Q: The target is a pentapeptide repeat-containing protein from a Euryarchaeota archaeon: MDADLKYADIRFTDLTGADLRYADLTYAYLNYADLTNADFQDADLANAVLNYADLTNADFQDADLEDATLVEADLKFAKFSGATVTDANFDDTYWHETMWTDGVRYDTNQA

The starting minibinder is: MSKREEAEELVERAKKIAEEKGLKYSAFPKGIVVRKGDYVIDVLILEDGSLDVLEVDPETKEYIKVTNPEEVIEQ

Structure prediction before any mutation:
């Protein structure tokens, strides 16, 4: 079942390894969440807020991040291949072997 | 002025103060986070229109609820 978390306040939540494929996370507040190893494949994160989240090794393949904000999020090893990142804010994010939308891994912010 | 309108006005004032002081911030529809030195001020307007204001240690993710948000924002 695809989770419906639209507008959810899940700040500071431990969601390590969570299966959020196909979830509706539009406008959700995930600030400061532990999302290490979370699976966001095909999830809708449009307008979601992930500031200061730990997204180490999170999988955003084919996710929609249009207008999302991820300021100072930890993106080490995260994957964004095929993701939509139009107007998303990736300011001050931490990159190491981060797979960007082109399928290439980078150690510097490509957003 | 309703509680929600007062909360929205405080978020807008926090954004303007952050801009004036050159502080890093991220604004979104129902709130704002502002980096202030060693901590982050996290402001969220809840569904009932009330304001949730936190002082957050971004390294540990521990926080304190702020009882006088106007003073914290104006500092």
């Amino acid at each position: 079942m695809d989770a419906d978390l639209k507008y959810a306040d899940i700040r500071f939540t431990d969601l390590t390894g969570a299966d959020l494929r196909y979830a509706d996370l539009t406008y959700a507040y995930l600030n400061y969440a532990d999302l290490t190893n979370a699976d966001f494949q095909d999830a809708d994160l449009a307008n979601a807020v992930l500031n200061y989240a730990d997204l180490t090794n999170a999988d955003f393949q084919d996710a929609d991040l249009e207008d999302a904000t991820l300021v100072e999020a930890d993106l080490k090893f995260a994957k964004f291949s095929g993701a939509t990142v139009t107007d998303a804010n990736f300011d001050d994010t931490y990159w190491h072997e981060t797979m960007w939308t082109d399928g290439v891994r980078y150690d510097t912010n490509q957003a | 002025m309703s509680k929600r309108e007062e909360a929205e006005e405080l978020v807008e004032r926090a954004k303007k103060i952050a801009e004036e002081k050159g502080l890093k911030y991220s604004a979104f529809p129902k709130g704002i986070v502002v980096r202030k030195g060693d901590y982050v001020i996290d402001v969220l307007i809840l569904e009932d229109g009330s304001l949730d204001v936190l002082e957050v240690d971004p390294e540990t993710k521990e926080y304190i609820k702020v009882t006088n948000p106007e003073e914290v924002i104006e500092q």

Where do they meet?

A: Mainly the binder's strands lie against target loops bearing aromatics (Y7, F12, Y27, Y29, Y32, Y52), charged residues (D9, R11, E72, D91, D92) and small or polar ones, including N31, V49, N51 and T69. Every structure and effect on binding here comes from a prediction model, not a laboratory test.

Q: Binder K61 touches target Y32 and hydrogen-bonds to Y52's backbone, while binder Y63 rests on target F12. What do K61M and Y63L do?

A: The design ranks lower than the start. Both new residues touch F12, and M61 keeps Y32, but the hydrogen bond disappears. Losing it or the aromatic ring may be the cost.

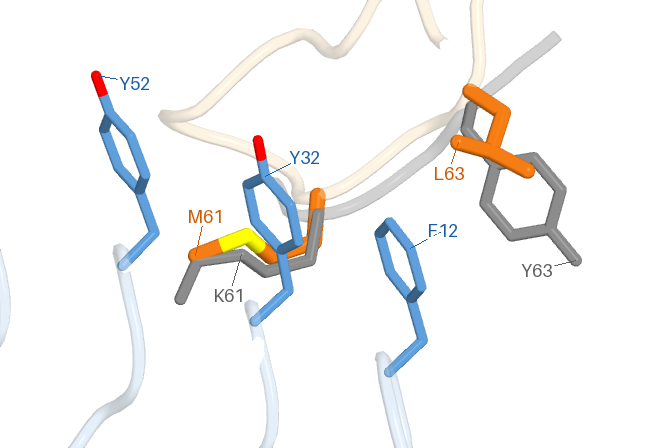
K61M and Y63L by target F12, Y32 and Y52, with old side chains gray, new ones orange and target residues blue. These views use one predicted model apiece and draw its polar contacts as dashes; the text follows the consensus of the predictions, so the two can differ.

Q: Binder D42, on the third strand, forms a salt bridge with target R11 and hydrogen bonds with N31 and Y32. What about D42T?

A: Predicted binding is greatly reduced, with no reliable placement. Threonine probably cannot reproduce the carboxylate's hydrogen bonding.

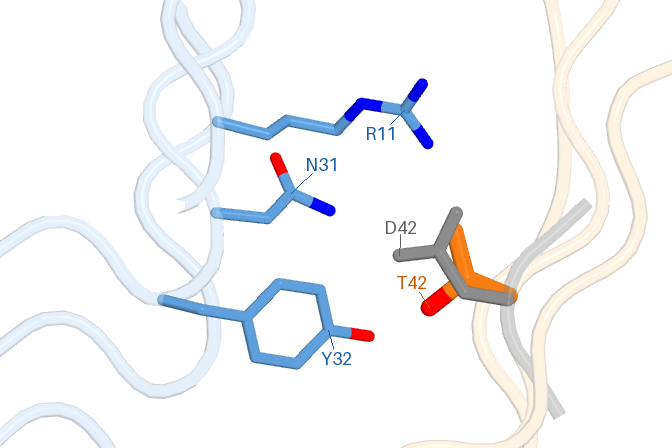
D42T overlaid on the earlier pose, by target R11, N31 and Y32.

Q: And R35E with V56W? R35 pairs with target E72, and V56 sits against target F12 and Y32.

A: This falls far behind in the prediction, without a dependable pose. Glutamate could repel E72, or tryptophan could crowd the rings.

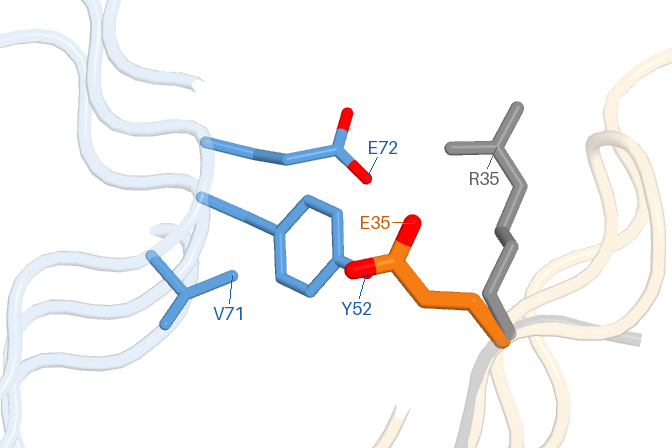
R35E overlaid on the earlier pose, by target Y52, V71 and E72.

Q: Binder L46 grazes target D9, P58 leans on target Y52, and K61 meets target Y32 and Y52. How do L46K, P58E and K61I fare?

A: They rank lower. K46 pairs with D9 but approaches positive R11, and E58 nears negative E72. I61 touches F12 and Y32 without the hydrogen bond. Repulsion may contribute.

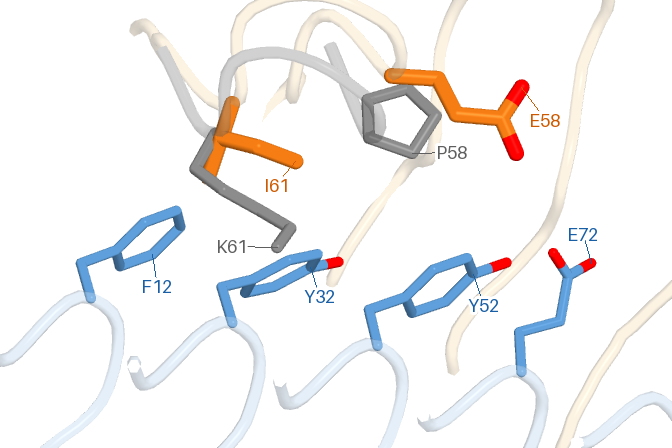
K61I and P58E by target F12, Y32, Y52 and E72.

Q: What of F28S, L44K and E47M? On the target, F28 covers Y29 and V49, L44 contacts D9, R11 and Y29, and E47 brushes Y7.

A: The design is predicted to bind far worse, and its position is uncertain. Possible causes include losing a ring and putting lysine beside R11.

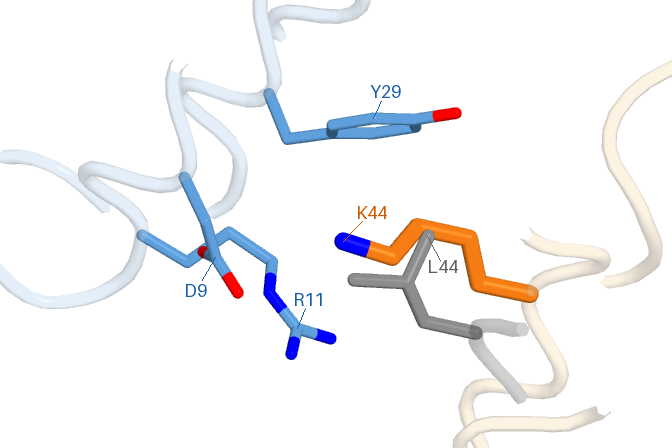
L44K by target D9, R11 and Y29.

Q: Binder V33 skims target N31, Y32, N51 and Y52, binder D52 pairs with target R11, and P58 touches target Y52. What follows V33T, D52N and P58K?

A: Predicted binding is essentially unchanged, so the start stays. T33 hydrogen-bonds to N51, N52 holds R11 by a hydrogen bond, and K58 pairs with E72. T33 and K58 both touch Y52. Gains may offset the lost salt bridge.

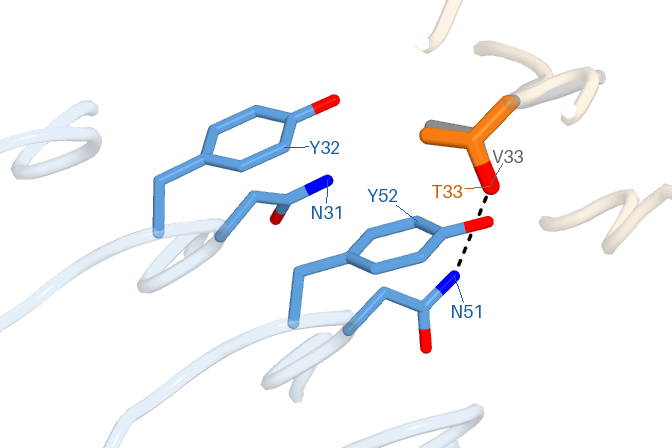
V33T by target N31, Y32, N51 and Y52.

Q: Does D42E alter things, given aspartate's links to target R11, N31 and Y32?

A: It ranks about level and is not kept. E42 loses the R11 salt bridge but still hydrogen-bonds to N31 and Y32, suggesting that a longer carboxylate can serve.

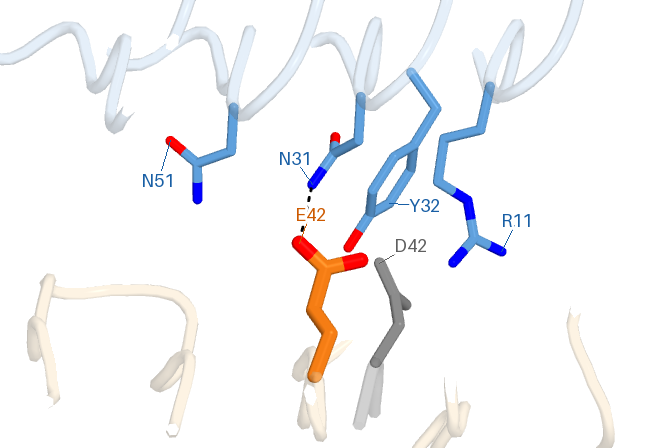
D42E by target R11, N31, Y32 and N51.

Q: Suppose D42E comes with L54A and Y63I, where both old residues lie against target F12?

A: That is inferior by the score. The binder shifts, E42 also reaches target N51 and Y52, and I63 touches F12 and Y32, but A54 has no lasting contact. Since D42E alone is neutral, thinner cover over F12 is a plausible cause.

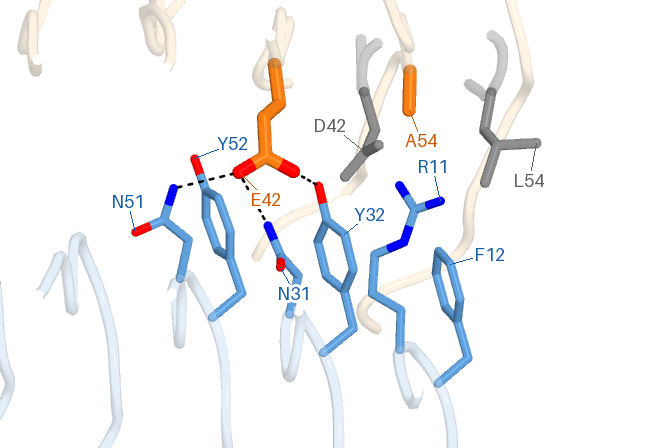
D42E and L54A by target R11, F12, N31, Y32, N51 and Y52.

Q: What about K21R, L44I and E74K? Binder K21 and E74 are helix residues without steady target contact, while L44 meets target D9, R11 and Y29.

A: This ranks higher and becomes the best design so far. I44 touches only Y29, and R21 and K74 stay clear. Binder F28 moves from target Y29 to T69, K24 gains target E72, K30 bonds to target Y27's backbone, and D42 loses R11. No single replacement can be credited.

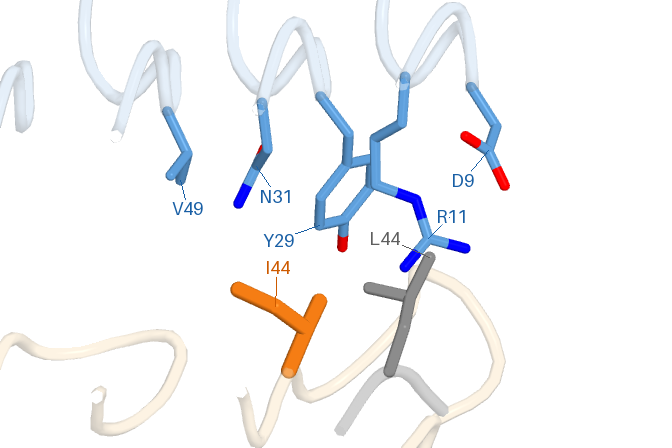
L44I by target D9, R11, Y29, N31 and V49.

Q: Binder L10, in the first helix, makes no steady target contact, and L46 now touches target Y29. How do L10A and L46M do?

A: Predicted binding is improved, and both are carried forward. M46 spans target D9, R11 and Y29, perhaps through its flexibility. A10 makes no lasting contact but may act indirectly.

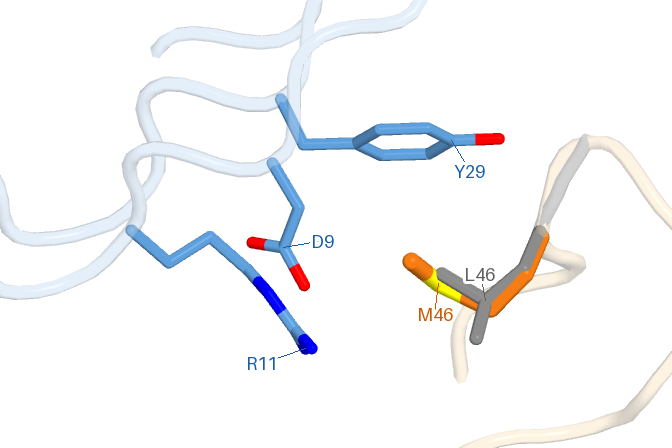
L46M by target D9, R11 and Y29.

Q: And K24E, D42P and I44L? Binder K24 pairs with target D92, D42 hydrogen-bonds to target Y32, and I44 touches target Y29.

A: They rank far lower, with no trustworthy pose. Glutamate may repel D92, and proline removes the carboxylate and could distort the strand.

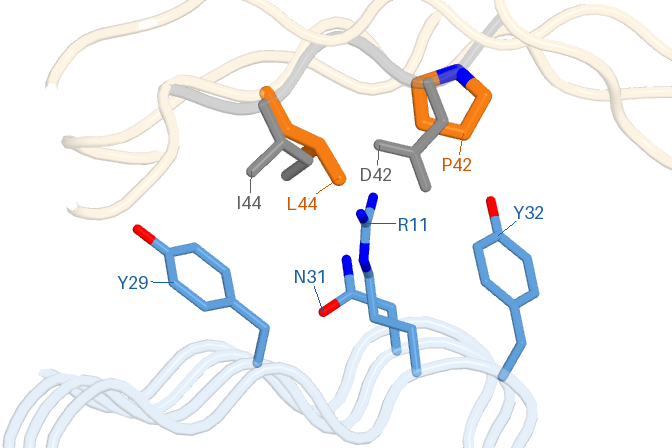
I44L and D42P overlaid on the earlier pose, by target R11, Y29, N31 and Y32.

Q: What about I44L alone, replacing the isoleucine against target Y29?

A: It comes out ahead in the prediction and is kept. L44 reaches target R11 as well as Y29, while binder M46 loses R11. Leucine's more distant branch point seems to fit better, so the earlier gain probably came despite L44I.

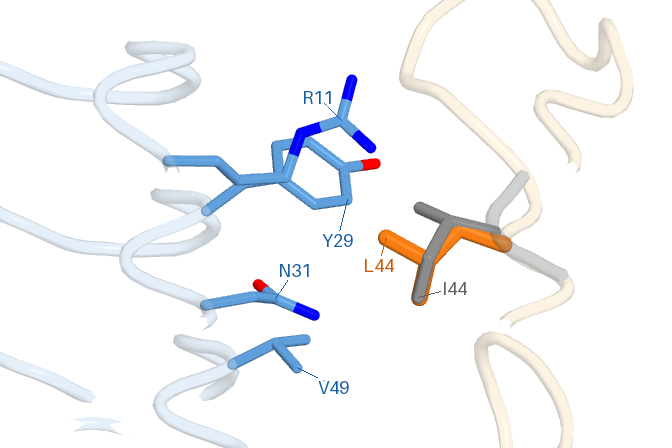
I44L by target R11, Y29, N31 and V49.

Q: Binder F28 rests on target T69, while E47 touches target Y7 and bonds to Y29 through its own backbone. What do F28Q and E47S bring?

A: The result is far inferior to the best design so far by the score. Q28 and S47 retain those contacts, so contacts alone don't explain the drop.

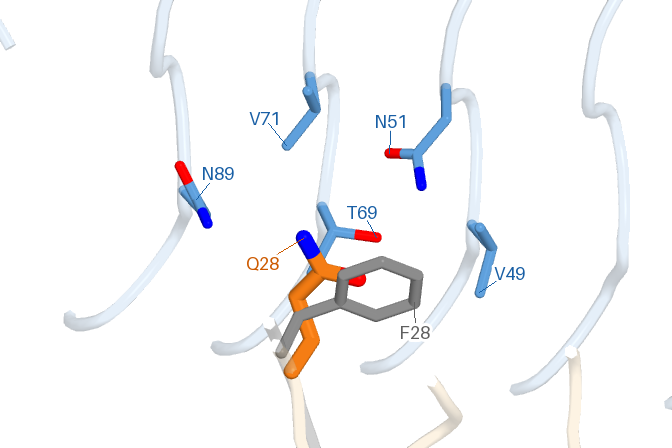
F28Q by target V49, N51, T69, V71 and N89.

Q: How does M46H fare, where methionine lies against target Y29?

A: Predicted binding is sharply reduced. H46 loses Y29 and only skims target D9 and R11. Binder F28 and D42 regain some starting contacts, while K30 loses target Y27 and V49. A rigid polar ring probably suits this spot poorly.

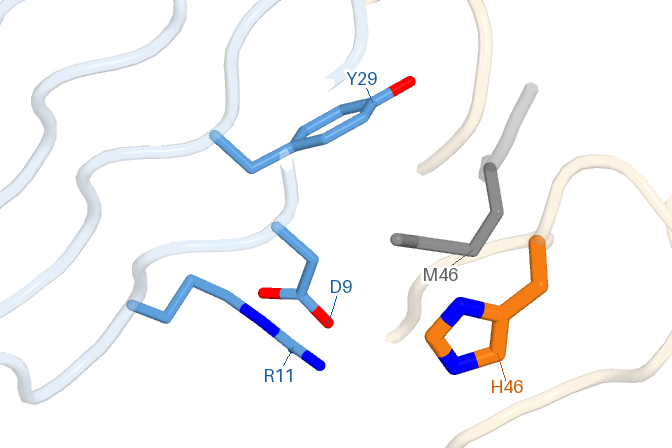
M46H by target D9, R11 and Y29.

Q: And K24R with E47D, where K24 pairs with target D92 and E47 meets target Y7 and Y29?

A: The ranking holds about steady, and neither is kept. Those contacts persist, probably because the charges are preserved and the Y29 bond uses the binder's backbone. Binder R35 also pairs with D92.

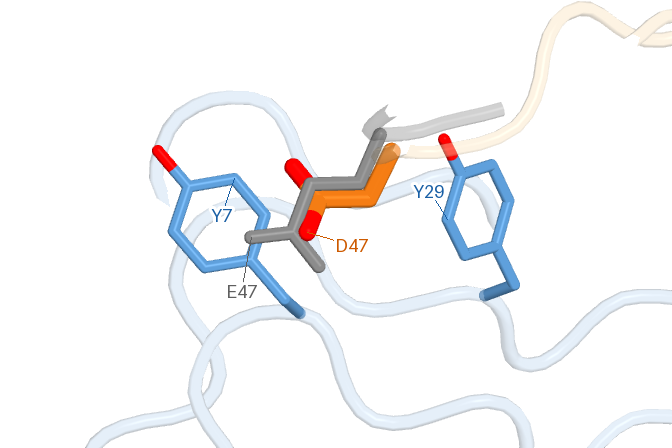
E47D by target Y7 and Y29.

Q: What about F28W and L44V, with F28 on target T69 and L44 on target R11 and Y29?

A: The design is predicted to bind worse. W28 adds target V49, but V44 loses R11, and binder K30 loses target Y27 and V49. Valine may be too short, or tryptophan too bulky.

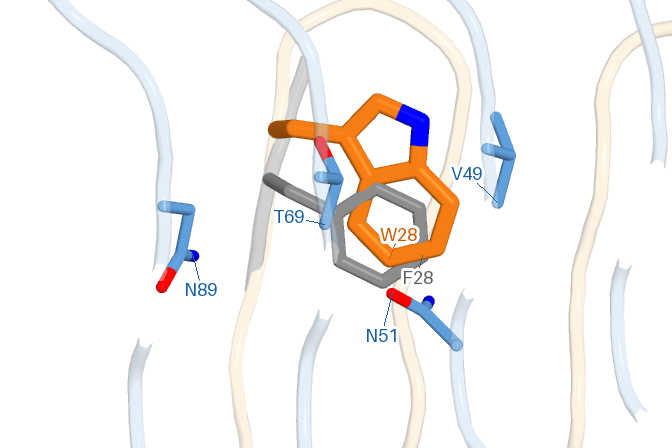
F28W by target V49, N51, T69 and N89.

Q: What happens with D42L, where aspartate touches and hydrogen-bonds to target Y32?

A: It ranks far lower, with no credible placement. Leucine's side chain cannot hydrogen-bond, which likely matters among these polar groups.

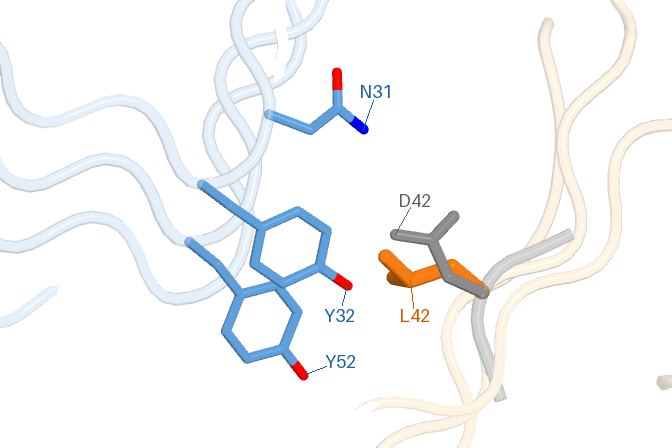
D42L overlaid on the earlier pose, by target N31, Y32 and Y52.

Q: Which design is best overall?

A: The one from the lone I44L replacement. It differs from the start by L10A, K21R, L46M and E74K and ranks far higher, with a confidently predicted interface: MSKREEAEEAVERAKKIAEERGLKYSAFPKGIVVRKGDYVIDVLIMEDGSLDVLEVDPETKEYIKVTNPEEVIKQ

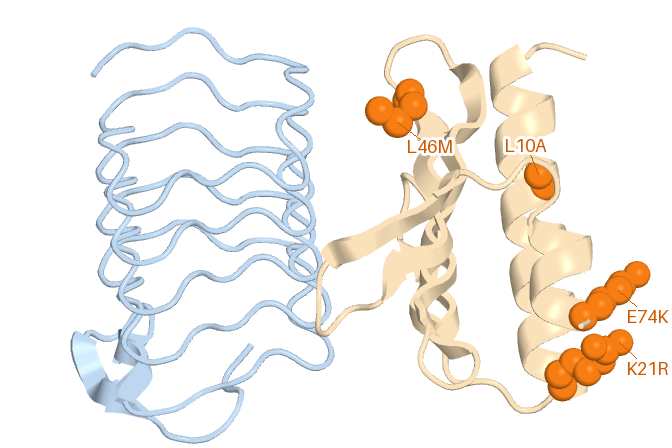
The final complex, target pale blue and binder pale orange, with side chains that differ from the start as orange spheres.

Q: What does this target want from a binder?

A: The predictions favor a carboxylate at binder position 42, hydrogen-bonding to target Y32, even without a salt bridge to R11. Beside target Y29, they prefer leucine to isoleucine at 44 and methionine to histidine at 46.

Less certainly, since these positions changed only in combinations, they favor binder F28 on target T69, a positive residue at 24 facing target D92, and binder L54, V56, K61 and Y63 around target F12 and Y32. Binder K30 against target Y27 and Y29, V40 on target Y52 and D52 pairing with target R11 also carry the modelled interface.

The predictions argue against uncharged residues at 42 and, more tentatively, against like charges near target R11, E72 or D92 and less cover over target F12.